# Minibinder substitutions against an actinomycete metal-binding domain protein

A tryptophan, grouped with a phenylalanine, a tyrosine and a leucine, marks a hydrophobic patch on the target, a mycothiol-dependent maleylpyruvate isomerase metal-binding domain-containing protein from Actinomycetes.

Target sequence: MPNTLEFADLGEAIGNATAVLRNNAASAGLAVAVPTCPGWTMHDLLAHQGMVHRWAAAKVRDEPTRHDPEVLAEAAASDDLLQWLDDGMVDLLNALAGAPDDLEVPFFLMDAPAPRQAWTRRQAHETTIHGVDAMAARLGRAPLPQELWFSPALARDGIDELLMGFTGLAHYGLTLPRPARVSVQTDDGLGAWTVAIGPDGAVPASGAHPDADTVLTGSARGLYTGLWNRGDAFTTHGDPEPLRFLREQLRVAR

Starting minibinder, 64 residues: GYPAVKAEWEELSDQLAVLQAQGDAYKAQGDTENAARVTAEFDKIYPIYKPVSHELDHSEALDR

Structure prediction before any mutation:
Amino acid sequence: MPNTLEFADLGEAIGNATAVLRNNAASAGLAVAVPTCPGWTMHDLLAHQGMVHRWAAAKVRDEPTRHDPEVLAEAAASDDLLQWLDDGMVDLLNALAGAPDDLEVPFFLMDAPAPRQAWTRRQAHETTIHGVDAMAARLGRAPLPQELWFSPALARDGIDELLMGFTGLAHYGLTLPRPARVSVQTDDGLGAWTVAIGPDGAVPASGAHPDADTVLTGSARGLYTGLWNRGDAFTTHGDPEPLRFLREQLRVAR
Amino acid sequence: GYPAVKAEWEELSDQLAVLQAQGDAYKAQGDTENAARVTAEFDKIYPIYKPVSHELDHSEALDR
């Protein structure tokens, strides 16, 4: 099986990651800075995650989404932000659990599974990466791979989603006048991908390429967080410039 | 471009929110005829809204 988890495992990951967000916020407080999201406090991180969960729930239910500033204002006005976060997670999980297997709603990544699983997968990784951000706020630095709560299998699923689903979207401007290949290989031998970046865009594929210009190796967790710009716990072999470009074009502004 | 798509989304989103609030109020009053009327208007707009919302999702993919 390519590195894709089942619907139930992805749903569990949403719950686990939300608990990590909540527990690190309770421990470190809402006013601490999030070093992996410059300009955000822990409050901003939790408000964003609760907004995104409510957005995803509306998408799964085939309903209009609320305006982001309205939802963020609701978070700011809440007497209990941790409960507000949990309420949003429950709303999302109810939407996903209540959706039929043959759910027909739009989805926006390339190479995506059927919509119910695709939305669950997207939210599992959205929440997991922001769980990493909440840990970073408590620690004052990006976590090391051995400090992370999620399995290598979840990390491999997340690498697959990022490389196969995002890199080919024209919006991210992954073009180079001279073609370059970046291969990613997990140390456990269970994950390998290649992103071919050329003048017409990026084309991801499963498997390492023998002629890759750049090869990344590391633990699944280290590669996963590293490709999301949440640390550098991996090794780069060959020309570092294609990876620098890839990570820069995929960098989330928030 | 993204600013134009975002502005169109906001306009359509505002229209749908007004109709939903009206529909909720009519339902609470037991006014089934007016509830049905605003639901029908909502159902005319929602198919126009969906592709705009989808295009916005592509523009914001890494933020979601």
């Amino acid at each position: 099986m390519p590195n894709t988890l089942e619907f139930a495992d992805l749903g569990e990951a949403i719950g686990n990651a939300t608990a990590v967000l909540r527990n690190n916020a309770a421990s470190a407080g809402l006013a601490v800075a999030v070093p992996t999201c410059p300009g955000w406090t822990m409050h901003d991180l939790l408000a964003h995650q609760g907004m995104v969960h409510r957005w995803a729930a509306a998408k799964v239910r085939d309903e209009p989404t609320r305006h982001d500033p309205e939802v963020l204002a609701e978070a700011a006005a809440s007497d209990d932000l941790l409960q507000w976060l949990d309420d949003g997670m429950v709303d999302l999980l109810n939407a996903l659990a209540g959706a039929p297997d043959d759910l027909e709603v739009p989805f926006f990544l390339m190479d995506a599974p059927a919509p119910r699983q695709a939305w669950t997968r997207r939210q599992a990784h959205e929440t997991t990466i922001h769980g990493v951000d909440a840990m970073a706020a408590r620690l004052g630095r990006a976590p090391l791979p051995q400090e992370l709560w999620f399995s290598p299998a979840l990390a491999r699923d997340g690498i697959d989603e990022l490389l196969m689903g995002f890199t080919g979207l024209a919006h991210y401007g992954l073009t180079l006048p001279r073609p370059a290949r970046v291969s990613v290989q997990t140390d456990d031998g269970l994950g390998a991908w290649t992103v071919a970046i050329g003048p017409d865009g990026a084309v991801p594929a499963s498997g390492a390429h023998p002629d890759a210009d750049t090869v990344l190796t590391g633990s699944a967790r280290g590669l996963y967080t590293g490709l999301w710009n949440r640390g550098d716990a991996f090794t780069t072999h060959g020309d570092p410039e294609p990876l620098r470009f890839l990570r820069e074009q995929l960098r989330v502004a928030r | 471009g993204y600013p134009a798509v975002k502005a169109e989304w906001e306009e359509l989103s505002d229209q749908l929110a007004v109709l939903q609030a009206q529909g909720d109020a009519y339902k609470a009053q037991g006014d089934t005829e007016n509830a049905a009327r605003v639901t029908a208007e909502f159902d005319k707009i929602y198919p126009i809204y969906k592709p705009v919302s989808h295009e916005l999702d592509h523009s914001e993919a890494l933020d979601r």

The patch comprises target Trp228, Phe166, Tyr172 and Leu250, and the binder's C-terminal tail lay against it. The binder's two helices met a target loop running from Asp62 to His67, and the second helix also reached target Lys59, Pro106 and Phe108. All structures and outcomes here were computed, and none was measured in a laboratory.

## Leucine 62 to arginine

Leu62, in the binder's tail, nestled against target Phe166, Tyr172, Trp228, Leu250 and Val252, with its backbone hydrogen-bonded to Tyr172. Arginine brought a large predicted loss relative to the starting design. The variant could not be placed reliably, probably because a charged group is poorly suited to such hydrophobic surroundings.

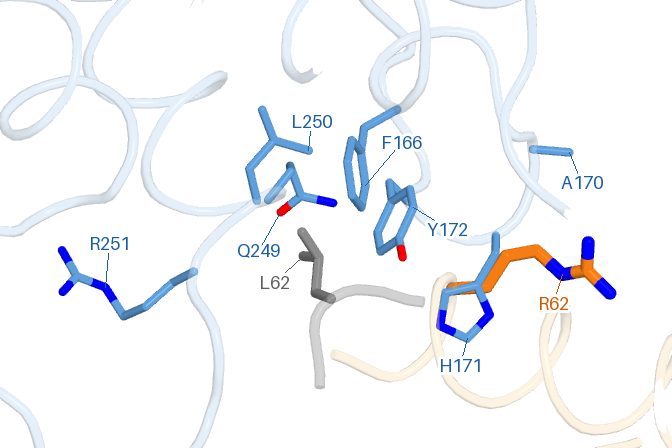
Leucine 62 (gray) to arginine (orange), overlaid on the earlier pose, with target residues including Phe166, Tyr172 and Leu250 in blue. The close-ups each come from a single predicted structure, whose polar contacts are dashed; the description keeps to bonds found in a majority of the models.

## Tyrosine 46 to glutamate

From the binder's second helix, Tyr46 lay along target Asp62, Glu63 and Pro64, hydrogen-bonding to the Asp62 side chain and the backbone of both acidic residues. The glutamate design was predicted to bind far worse than the start. No dependable pose emerged. Removing the ring and setting a negative charge beside two others may both have contributed.

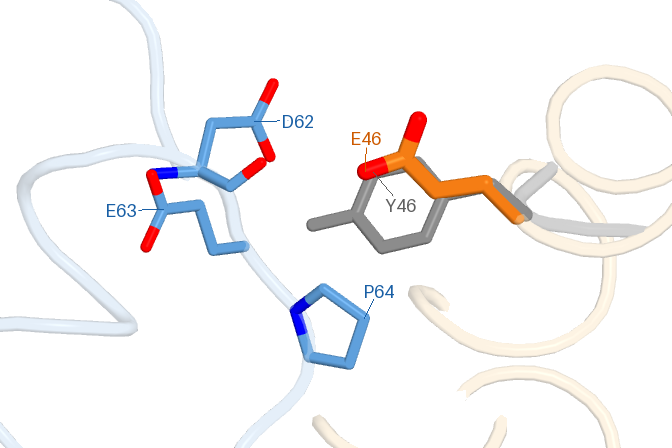
Tyrosine 46 to glutamate, overlaid on the earlier pose beside target Asp62, Glu63 and Pro64.

## Leucine 62 to phenylalanine

This substitution put an aromatic ring where the binder's leucine met the Trp228 patch. The modelled interaction became much weaker, leaving no trustworthy arrangement to inspect. Hydrophobicity alone was apparently insufficient, and a larger, flat ring may not fit where branched leucine did.

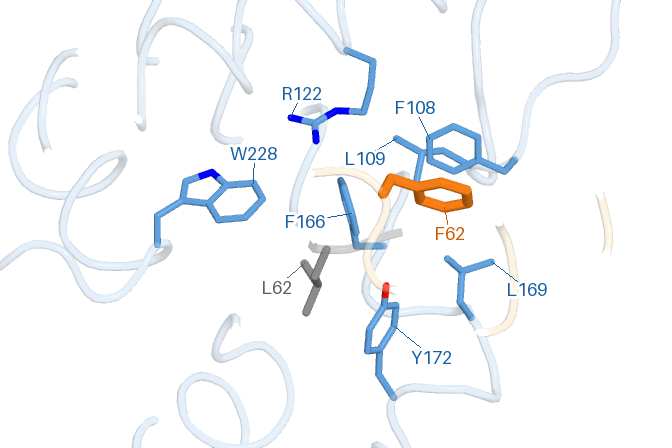
Leucine 62 to phenylalanine, superimposed on the earlier pose near target Phe108, Phe166, Tyr172 and Trp228.

## Arginine 64 to tyrosine

The binder's terminal Arg64 rested on target Trp55 and formed a salt bridge with target Asp68. Tyrosine was expected to hurt binding severely. Its contacts were uncertain, but a neutral ring cannot form that salt bridge, which may explain the loss.

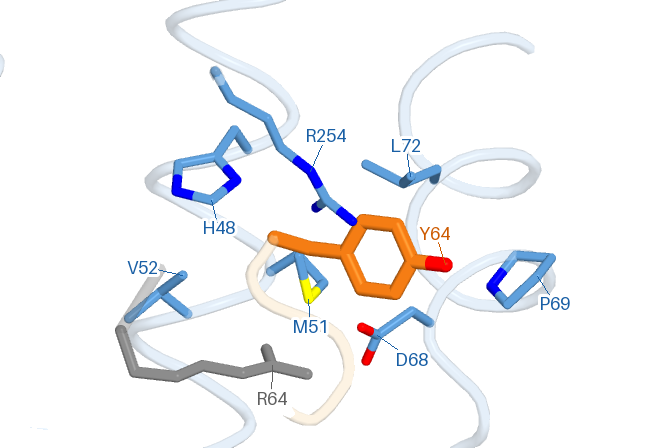
Arginine 64 to tyrosine, overlaid on the earlier pose near target His48, Val52 and Asp68.

## Leucine 16 to phenylalanine

Leu16, on the binder's first helix, touched target Pro64, as did binder Phe42, Tyr46 and Tyr49. Phenylalanine was predicted to impair binding greatly. The complex had no well-defined pose, perhaps because another ring crowded the aromatic side chains already gathered around the proline.

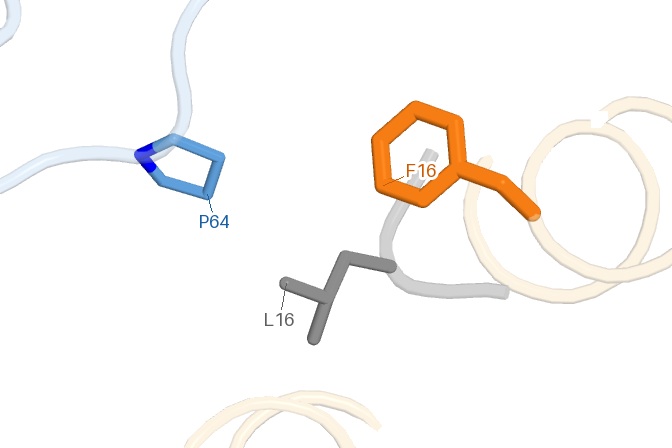
Leucine 16 to phenylalanine, set on the earlier pose beside target Pro64.

## Aspartate 57 to glutamate

Binder Asp57, in the second helix, paired with the charge of target Lys59 and leaned on target Phe108. Lengthening it to glutamate produced a large predicted loss, so the start remained the running best. No reliable contacts could be read. Since the charge was preserved, the side chain's reach probably mattered.

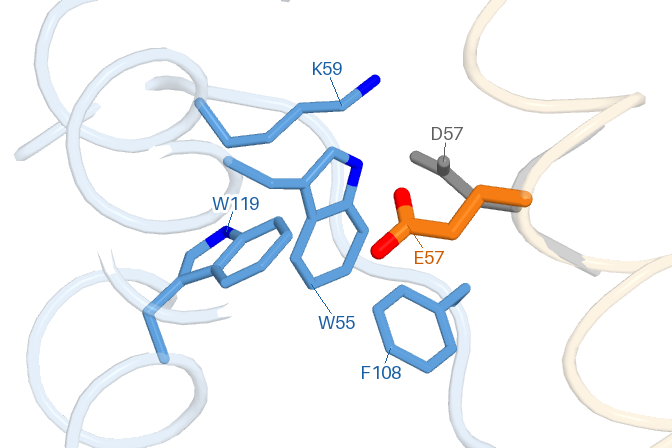
Aspartate 57 to glutamate, overlaid on the earlier pose with target Trp55, Lys59 and Phe108.

## Serine 59 to methionine

Near the end of the binder's second helix, Ser59 engaged target His171 only through a backbone hydrogen bond. Methionine was predicted to improve binding, and this design became the running best. Met59 kept the bond and also lay against His171, while binder Asp63 gained a backbone hydrogen bond to target His48. The longer nonpolar side chain may have helped settle the neighbouring tail.

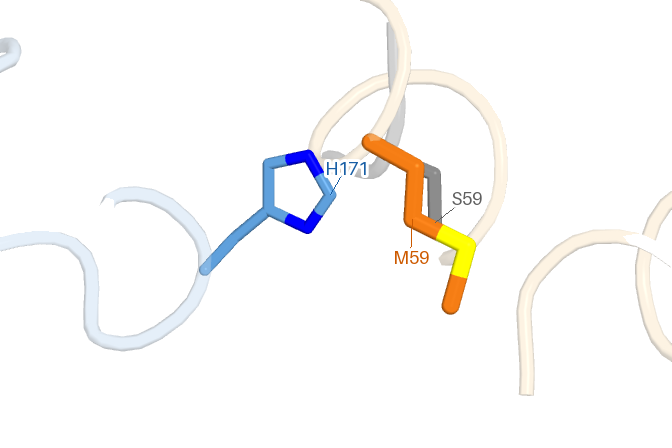
Serine 59 to methionine beside target His171.

## Tyrosine 46 to glutamate

With Met59 in place, binder Tyr46 still contacted target Asp62, Glu63 and Pro64. Replacing it with glutamate again made the modelled interaction far weaker. The binder's position was unresolved, suggesting that the added contact at target His171 could not offset a mismatch at the acidic loop.

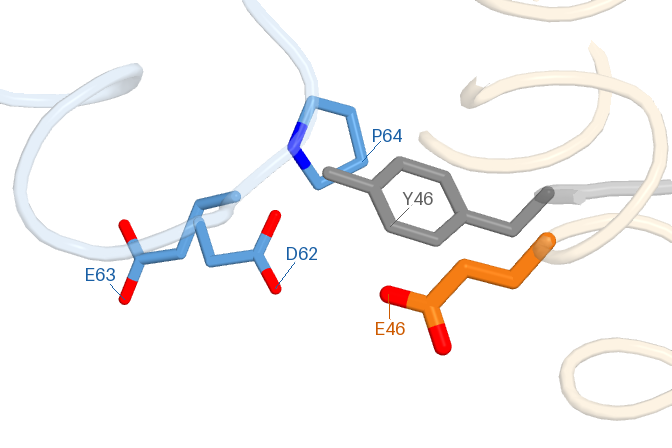
Tyrosine 46 to glutamate with target Asp62, Glu63 and Pro64.

## Leucine 62 to arginine

In the running best, binder Leu62 touched target Phe166, Tyr172, Trp228 and Leu250. The arginine design was predicted to bind much worse. Arg62 retained contact with Tyr172 and Leu250, reached target Arg251 and hydrogen-bonded to the Leu250 backbone, but it left Phe166 and Trp228. Binder Tyr46 also lost part of its hold on target Asp62 and Glu63. The new polar contact seemed a poor trade for hydrophobic packing.

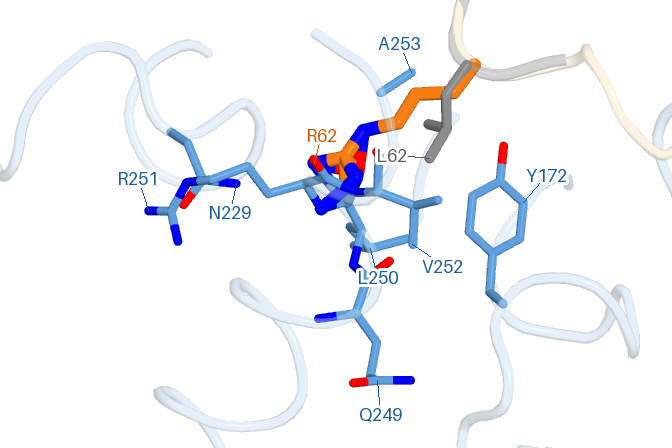
Leucine 62 to arginine near target Tyr172, Leu250 and Arg251.

## Histidine 54 to leucine

His54, on the binder's second helix, sat against target Pro106 and Phe108. Leucine gave a predicted gain and was carried forward with Met59. It touched the same residues, so the benefit plausibly came from matching a nonpolar surface with a fully nonpolar side chain, which is easier than histidine to take out of water.

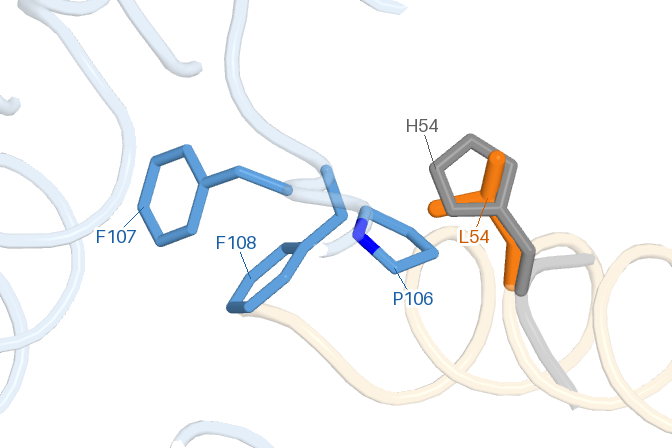
Histidine 54 to leucine against target Pro106, Phe107 and Phe108.

## Glutamate 10 to glutamine

Binder Glu10, in the first helix, rested against target His67. Glutamine was predicted to impair binding sharply and was not kept. Gln10 made no consistent target contact, and binder Ser13 and Asp14 lost the hydrogen bonds they had by then formed with His67. Binder Arg64 gained contact with target Val52 but lost a backbone hydrogen bond to target Gln123. These changes suggest a wider shift, though they do not explain why so small a substitution would cause one.

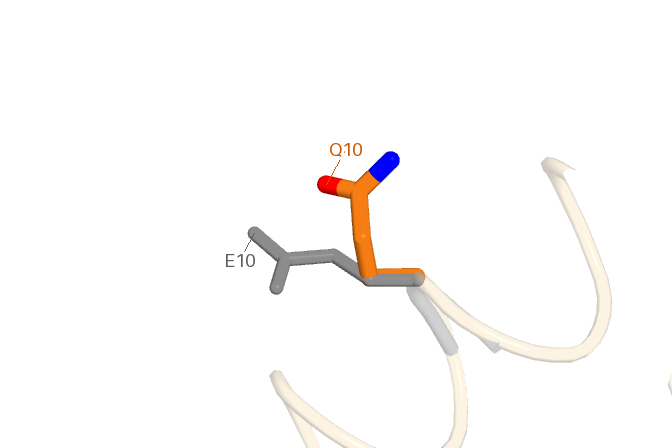
Glutamate 10 to glutamine, with the earlier binder overlaid on the new pose and no target residue near enough to draw.

## Leucine 62 to arginine

Arginine next replaced binder Leu62 in the design carrying Leu54 and Met59, where it still occupied the Trp228 patch. A large predicted loss followed, with no credible placement of the binder. The likely cost of putting charge on this patch persisted despite the substitutions elsewhere.

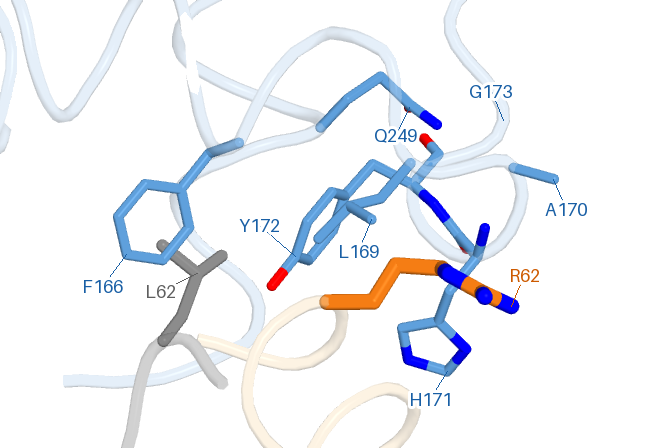
Leucine 62 to arginine, superimposed on the earlier pose near target Phe166, Leu169 and Tyr172.

## Aspartate 14 to asparagine

Asp14, on the binder's first helix, hydrogen-bonded to target His67. Asparagine left predicted binding about the same, and the running best kept aspartate. The amide made a hydrogen bond to the same histidine, suggesting that this contact did not require a negative charge.

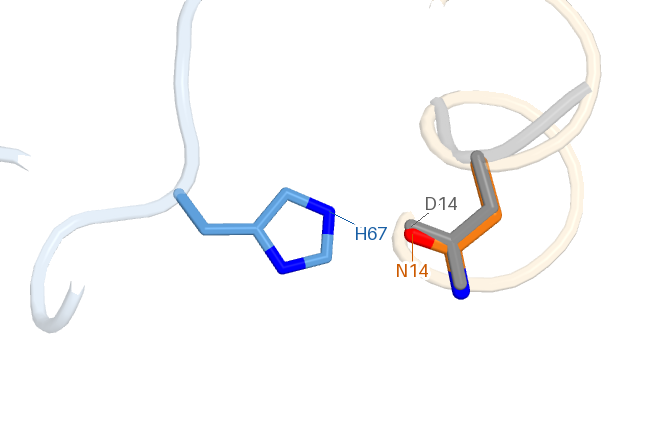
Aspartate 14 to asparagine beside target His67.

## Serine 53 to tryptophan

The small Ser53 of the binder's second helix formed a hydrogen bond with target Lys59. With tryptophan there, the modelled interaction was far weaker, and the substitution was dropped. No clear pose was obtained. The bulky ring probably obstructed the helix's approach, besides removing the hydroxyl that met the lysine.

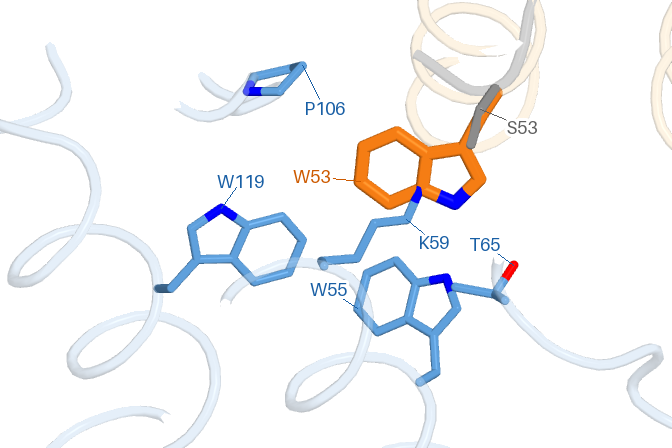
Serine 53 to tryptophan, overlaid on the earlier pose among target Trp55, Lys59 and Pro106.

## Histidine 58 to arginine

Binder His58, in the second helix, touched target Phe108 and hydrogen-bonded to its backbone. Arginine was expected to help, and it joined Leu54 and Met59 in the running best. Arg58 preserved those contacts, reached target Leu169 and made a backbone hydrogen bond to target Tyr172. Binder Asp57 also came against target Trp55. Arginine's length likely let it cover more nonpolar surface while still donating a hydrogen bond.

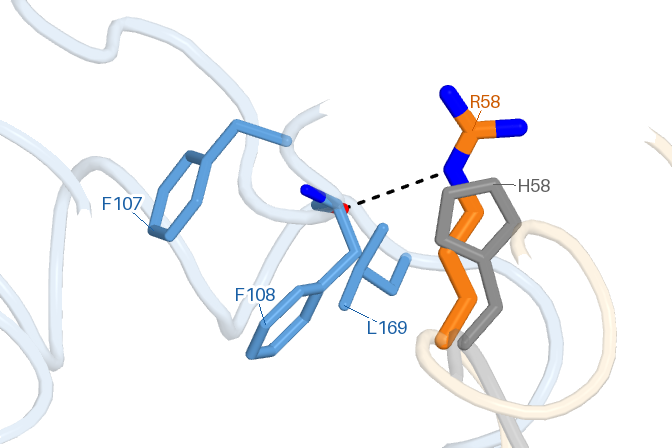
Histidine 58 to arginine with target Phe107, Phe108 and Leu169.

## Glutamate 10 to lysine

This substitution reversed the charge of binder Glu10, which lay against target His67. Predicted binding was essentially unchanged, and glutamate stayed. Lys10 maintained the contact that glutamine had lost in an earlier design, so touching the histidine may matter more than the sign of the charge.

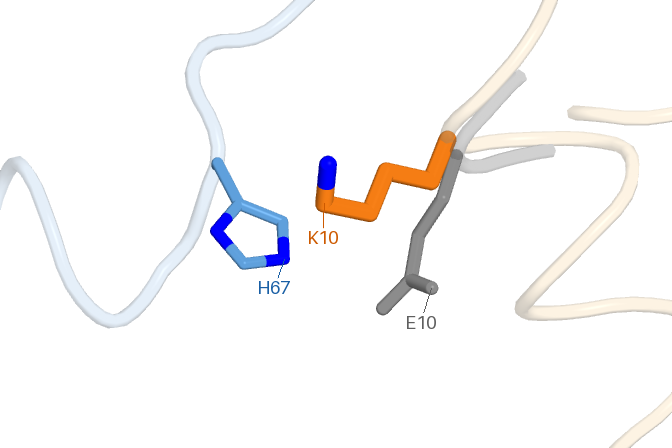
Glutamate 10 to lysine beside target His67.

## Serine 13 to glutamine

In the running best, Ser13 on the binder's first helix only grazed target Thr65 and His67. Glutamine brought neither a clear predicted gain nor a loss and was not carried forward. It hydrogen-bonded to His67 and the Thr65 backbone and lay against the histidine. The cost of ordering and dehydrating a flexible polar side chain may have cancelled these additions.

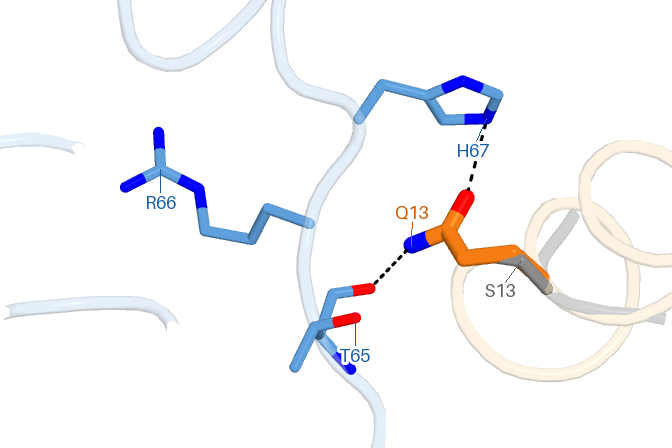
Serine 13 to glutamine near target Thr65, Arg66 and His67.

## The resulting design and the target's preferences

The best design overall combined serine 59 to methionine, histidine 54 to leucine and histidine 58 to arginine, and was predicted to bind far better than the start.

Final sequence: GYPAVKAEWEELSDQLAVLQAQGDAYKAQGDTENAARVTAEFDKIYPIYKPVSLELDRMEALDR

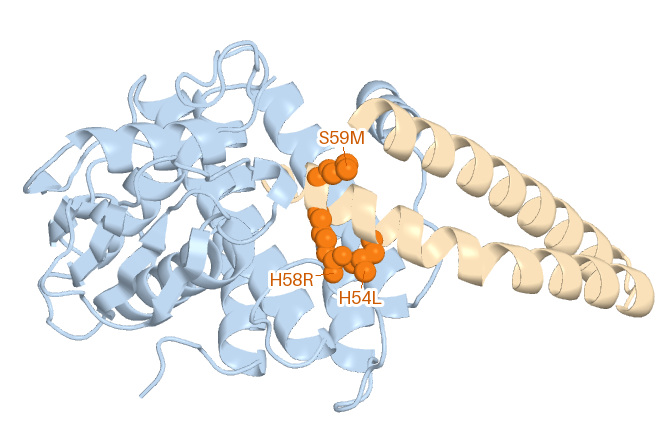
The final complex, with the target pale blue, the binder pale orange and the substituted Leu54, Arg58 and Met59 side chains as orange spheres.

In the binder's tail, the predictions favored leucine at 62 for the target's Trp228 patch, over both arginine and phenylalanine. They also preferred arginine to tyrosine at 64, beside target Trp55 and Asp68. At the target's acidic loop and Pro64, they favored the ring and hydroxyl of binder Tyr46, with leucine at 16. Glutamate at 46 and phenylalanine at 16 were changes to avoid.

Facing target Lys59, the models preferred short polar side chains, serine at 53 and aspartate at 57, to the larger ones tried. The predicted gains came nearby on the same helix, from nonpolar leucine at 54 against target Phe108, a long arginine at 58 spanning target Phe108 and Leu169, and methionine at 59 against target His171. Around target His67, binder positions 10, 13 and 14 accepted some polar alternatives without predicted benefit, although glutamine at 10 was strongly disfavored.